User: The target is a gamma-glutamylcyclotransferase from Bacteroidota, and the starting design is a 75-residue minibinder. How does it sit?

Target: MKQDQHHLFVYGSLRKGFHHAVHQYISKYFSFVCNGKIKGTLSDMGEYPAATPCEEEHYIIGELYVINNEDEFNWAIEQLDEYEGLFPEEDEGEKVLFQREMTTVFADTGDIKHAWVYWYNGDISGRPVIASGDVMQYIREKYKQST

Starting design: MERIKRRIRRLLHLLKFLMPYSPEDEEVDRVLEEAEEALERGASEEELKRILRRLRKALRDVPKEQMLEAIEEMQ

Predicted structure:
Amino acid sequence: MKQDQHHLFVYGSLRKGFHHAVHQYISKYFSFVCNGKIKGTLSDMGEYPAATPCEEEHYIIGELYVINNEDEFNWAIEQLDEYEGLFPEEDEGEKVLFQREMTTVFADTGDIKHAWVYWYNGDISGRPVIASGDVMQYIREKYKQST
Amino acid sequence: MERIKRRIRRLLHLLKFLMPYSPEDEEVDRVLEEAEEALERGASEEELKRILRRLRKALRDVPKEQMLEAIEEMQ
């Protein structure tokens, strides 16, 4: 593959420190490459953060991963697709919860990379915007306010 | 039919991976066993669809519990 077809950028539920068990699954199949950011708006959905594309200069902080074994990519990513709700029951009127699309990653190294990202496909109306783009910072600030 | 079975196998693998890190849940244990038995037996498409819905519900409930773990790791 001459593109970064086997890279995954995680910013929310899949990110290190957010969901220990799910991140252990990420670590089984993927290796950390670098920290970075993508262009997008991050919203607080209550139980999880949700990224949506934007035209503005908003950025989402996250982690770039690469598959350990290219032969395992389809298996690994399709299970994450199930986790993120890409396979709705259309005959019951269900909608895709997240969609997986390639986007530009601005690596903390200064490099430009490309990776798969899970984009929220639902309604963000009235949801708080995570202005920093960093869910881990947001959770720390929210926790301190509640104590 | 084959797409439904493939999805069930993916969910079985993922849920079994996550179970050691999650609170015990009898419904999750039950649906995992039923899914394996149904696949082995060659259950009807309608039964497999019902099992698939239960597996998907089990997986979606995990994020609620994991938000709490993320807070604990920050301490």

Model: The binder's first helix lies across the target's Y25, W75 and Q79, with arginines reaching the acidic E78, E82 and E89. Its third helix meets Y83, E92 and E94, and its tail rests near F18 and I139. All structures and binding effects here are computed, not measured.

User: What do P63->G and E73->Y do?

Model: They are predicted to destabilize the complex, and the candidate has no reliable pose. In the parent, P63 has no lasting contact and E73 only grazes the target's G17, so contacts explain little. Glycine may loosen the tail.

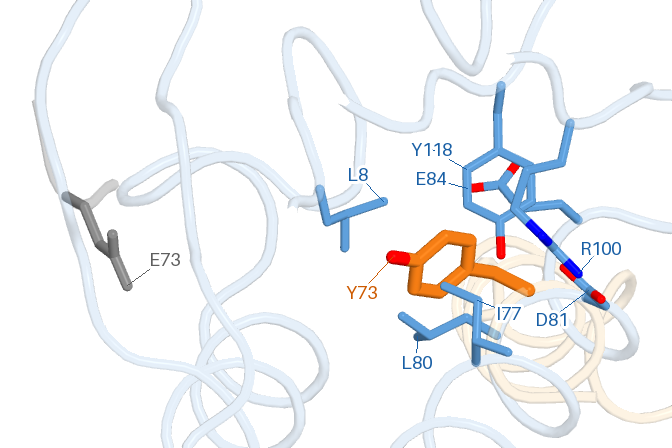
E73->Y overlaid on the parent's pose near the target's D81, E84 and Y118, with the old side chain gray, the new orange and target residues blue. Only one of the repeated predictions is pictured each time, with dashes for its possible hydrogen bonds; the text follows the consensus of the predictions, so the two can differ.

User: And M67->R?

Model: This is predicted to destabilize the complex, leaving its pose uncertain. M67 rests against the target's F18 and I139, a greasy patch that probably suits methionine better than a charged group.

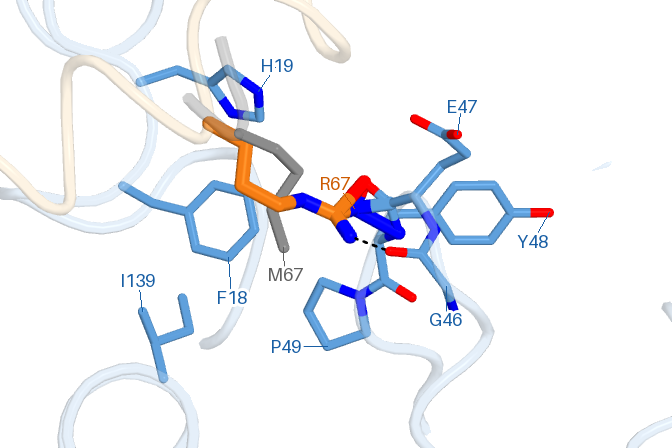
M67->R near the target's F18, Y48 and I139.

User: What about R10->G with M74->H?

Model: The pair is predicted to stabilize the complex and becomes the parent. Contacts don't readily explain it: glycine gives up R10's salt bridges to the target's E78 and E82, and H74 trades contact with R140 for a brush with S146. The binder's R6 and L59 do gain the target's W75 and E82, respectively, but neither change is isolated.

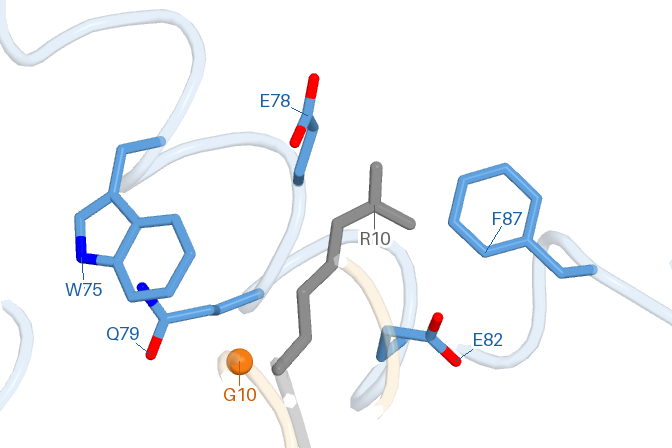
R10->G beside the target's W75, E78, Q79 and E82.

User: How do L11->I and I71->F fare?

Model: Predicted stability is about the same, so the parent stays. I11 meets the target's E82 as leucine does. F71 reaches the target's I139, and the binder's L14 and L18 pick up Y83, without evident benefit.

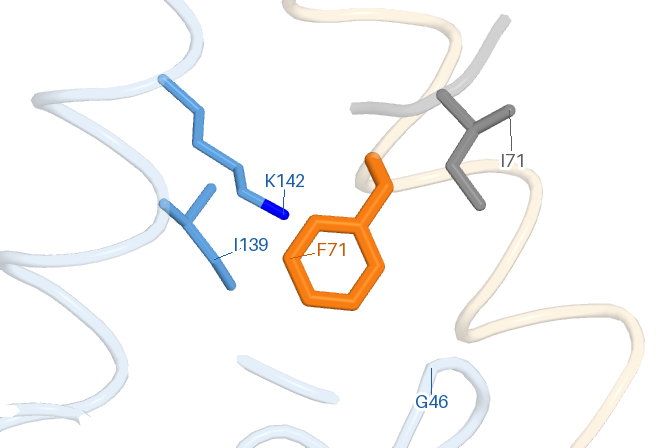
I71->F near the target's I139 and K142, with the parent overlaid on the new pose.

User: What happens with L59->W?

Model: Tryptophan is predicted to destabilize the complex. Leucine nestles against the target's E82 and Y83; tryptophan keeps Y83 and hydrogen-bonds to the backbone of E82. Its bulky ring may fit poorly despite that bond.

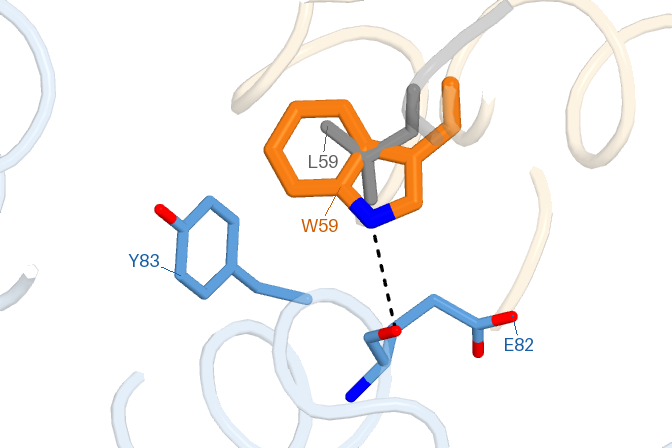
L59->W beside the target's E82 and Y83.

User: And L18->Q with E65->T?

Model: Together they are predicted to destabilize the complex. L18 covers the target's A21 and V22, whereas glutamine keeps only A21, plausibly because a polar amide suits these nonpolar side chains poorly. T65 also loses faint contact with the target's H19 and H20, so the cause is uncertain.

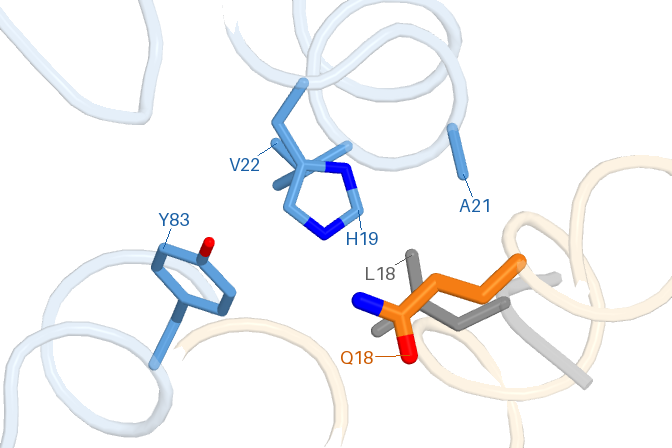
L18->Q near the target's A21, V22 and Y83.

User: What does H13->N do?

Model: It is predicted to stabilize the complex and is carried forward. Like histidine, asparagine hydrogen-bonds to the target's Y29 and lies against W75 and Q79. It adds a hydrogen bond to Q79, the likely source of the gain, since an amide can both donate and accept.

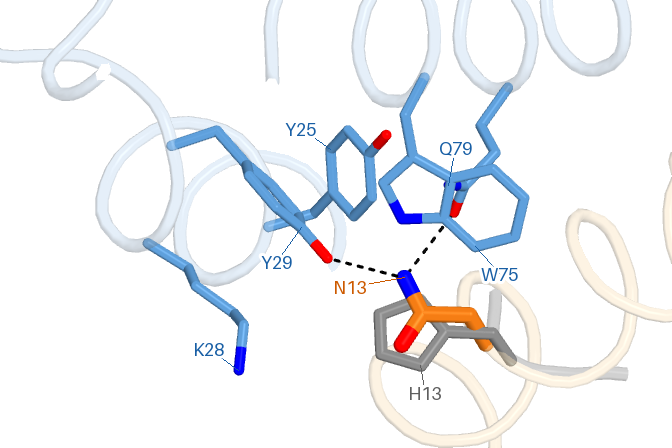
H13->N among the target's Y29, W75 and Q79.

User: And A70->S?

Model: It leaves predicted stability essentially unchanged and is not kept. Serine loses alanine's contact with the target's F18, while the binder's L68 finds D44 and the backbone of G46. The tail seems able to trade contacts.

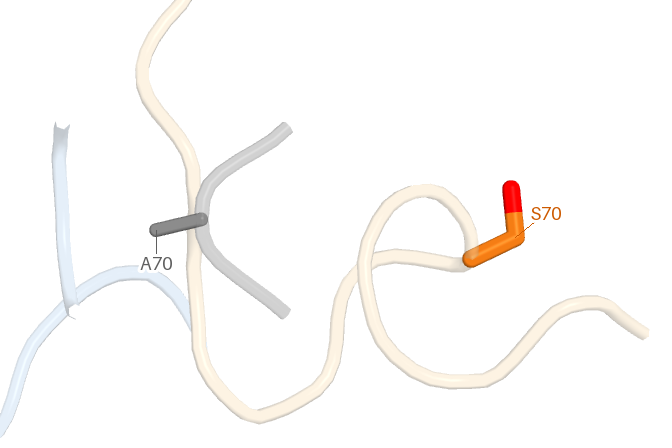
A70->S with the parent overlaid on the new pose and no target residue close enough to draw.

User: What about F17->I, L18->M, R56->K and E73->Y?

Model: This candidate is predicted to stabilize the complex and becomes the parent, though its contacts hardly differ. I17 still lies on the target's Q24, Y25 and K28, and M18 on A21 and V22. K56 retains the salt bridges to E89 and E94 and the hydrogen bond to F87's backbone. Y73 has no lasting partner. The fit may be subtly better, but no single change can take credit.

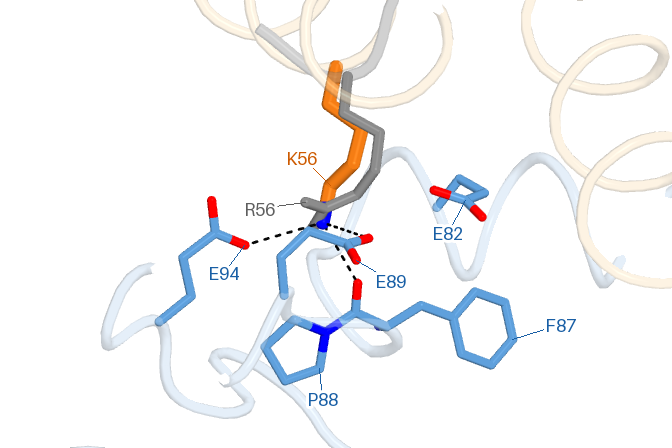
R56->K near the target's F87, E89 and E94.

User: How about L14->I with S22->V?

Model: These are predicted to stabilize the complex, and both are kept. I14 preserves leucine's contacts with the target's Y25 and Q79, and the binder's V22, like serine, only skims A21. The binder's L59 regains the target's E82. Both new side chains are branched and nonpolar, but the reason for the gain is unclear.

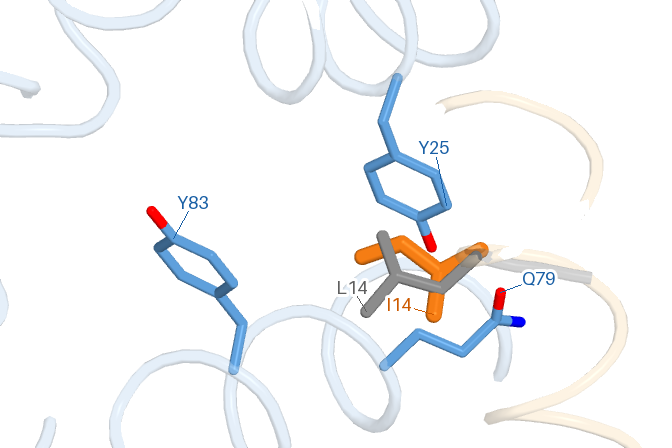
L14->I beside the target's Y25, Q79 and Y83.

User: What follows from E65->S, Q66->S, L68->E and Y73->K?

Model: They are predicted to destabilize the complex greatly. L68 leans on the target's I139, which glutamate abandons, and the other new residues make only glancing contacts. The binder's N13 also loses the target's W75, and I14 its backbone hydrogen bond to Q79. Charging a hydrophobic contact may be part of the cost.

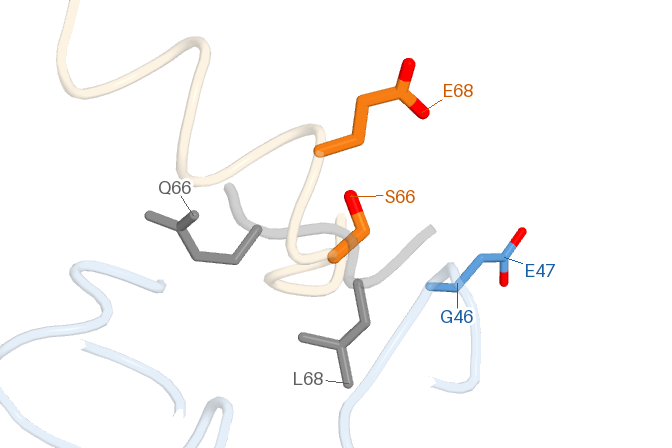
L68->E and Q66->S near the target's G46 and E47, with the parent overlaid on the new pose.

User: And R7->M, L59->P, K64->L and E65->Y?

Model: This set is predicted to destabilize the complex severely, and the pose shifts. Methionine cannot keep R7's salt bridges to the target's E82 and E89 or its hydrogen bond to F87. Proline loses L59's hold on E82 and Y83 and may distort the third helix. L64 moves from the target's H19 to F18 and E47, while Y65 finds no partner.

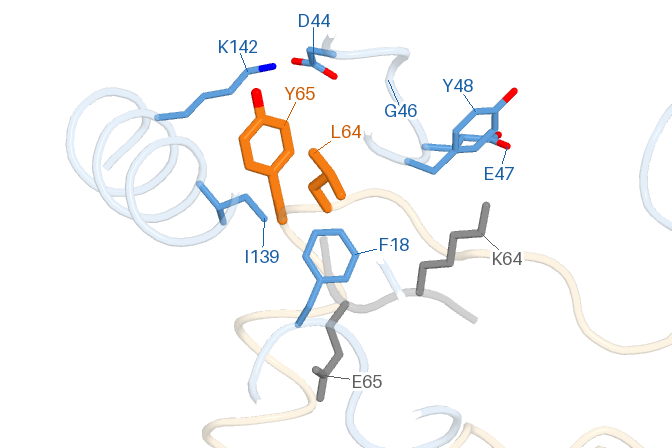
K64->L and E65->Y near the target's F18, E47 and Y48, with the parent overlaid on the new pose.

User: What about V22->D and L52->N?

Model: The pair is predicted to destabilize the complex sharply. The binder's V22 and L52 only brush the target's A21 and E89, and their replacements lose even that. Yet the pose moves, and the binder's R7 loses the target's F87 and E89. These nonpolar residues may support the binder's own fold.

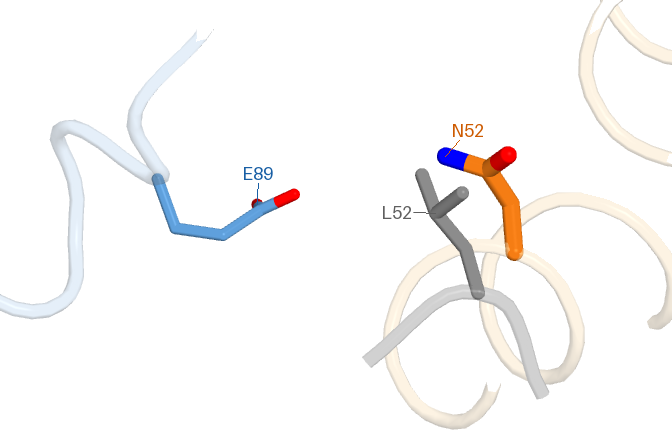
L52->N near the target's E89.

User: How do K56->R, K64->A, E65->R and E69->R fare?

Model: They are predicted to destabilize the complex. R56 keeps lysine's salt bridges and hydrogen bond but lies less closely against the target's E89. A64 loses the target's H19, and the tail's new arginines gain next to nothing. The loss cannot be pinned on one change.

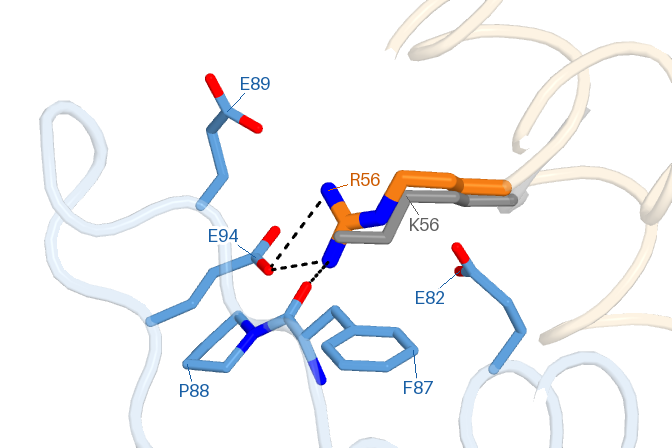
K56->R beside the target's F87, E89 and E94.

User: And Q66->G with A70->S?

Model: This candidate is predicted to destabilize the complex. Glycine drops Q66's light contact with the target's F18 and H19, position 70 stays unengaged, and the binder's Y21 loses the target's H20. Since A70->S alone is neutral in an earlier parent, glycine's flexibility is the likelier cause.

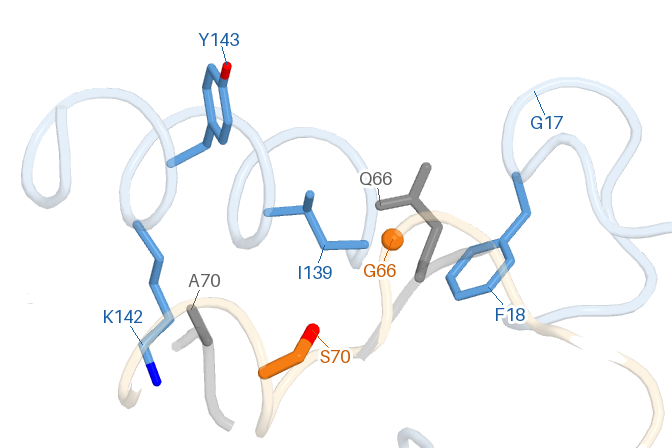
Q66->G and A70->S near the target's F18, I139 and Y143.

User: What do K64->A, E65->A, Q66->G and L68->R do?

Model: They are predicted to destabilize the complex by a wide margin. R68 exchanges leucine's contact with the target's I139 for a backbone hydrogen bond to G46, A64 loses H19, and A65 and G66 merely graze the surface. As with the candidate carrying L68->E, the binder's N13, I14 and Y21 lose contacts, suggesting that the tail influences how the first helix sits.

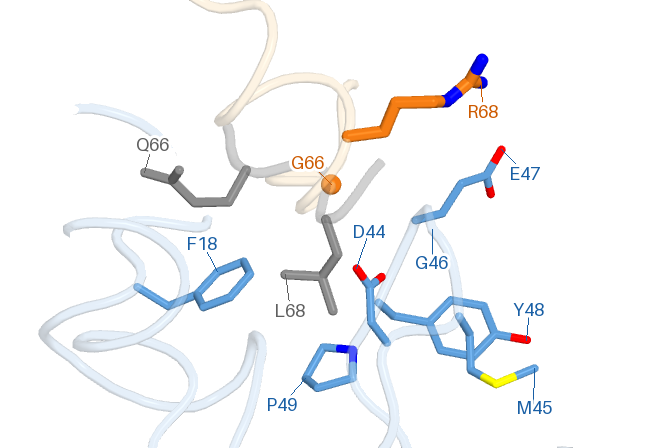
L68->R and Q66->G near the target's D44, G46 and Y48.

User: Which design is best overall, and what does this target want?

Model: The best carries R10->G, H13->N, L14->I, F17->I, L18->M, S22->V, R56->K, E73->Y and M74->H. It is predicted to form a far more stable complex than the start, with a confidently modelled interface.

Final design: MERIKRRIRGLLNILKIMMPYVPEDEEVDRVLEEAEEALERGASEEELKRILRRLKKALRDVPKEQMLEAIEYHQ

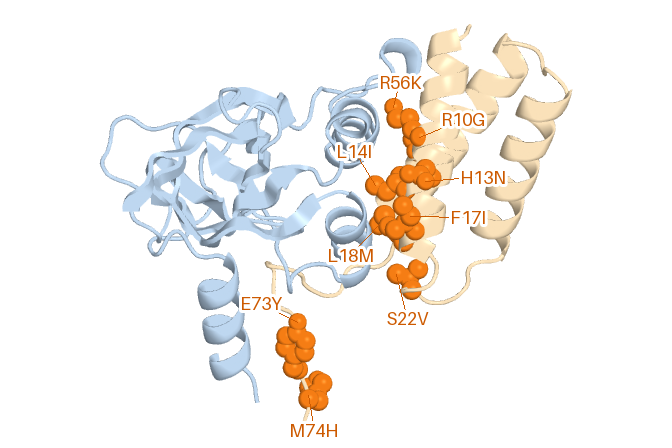
The final complex, with the target pale blue, the binder pale orange and side chains that differ from the start as orange spheres.

The predictions favor nonpolar side chains at binder positions 14, 17 and 18, covering the target's A21, V22, Y25 and Q79, with asparagine at 13 hydrogen-bonding to Y29 and Q79. They favor positive charges facing the acidic surface: the binder's R6 toward E78, R7 toward E82 and E89, R53 toward D91 and E92, and K56 toward E89 and E94. Leucine suits position 59, against the target's E82 and Y83, and position 68, against I139.

They disfavor tryptophan at binder position 59 and arginine at 67. On the weaker evidence of combined changes, they also argue against losing R7 or K64, proline at 59, charge at 68, glycine at 63 or 66, and polar replacements at 18, 22 and 52.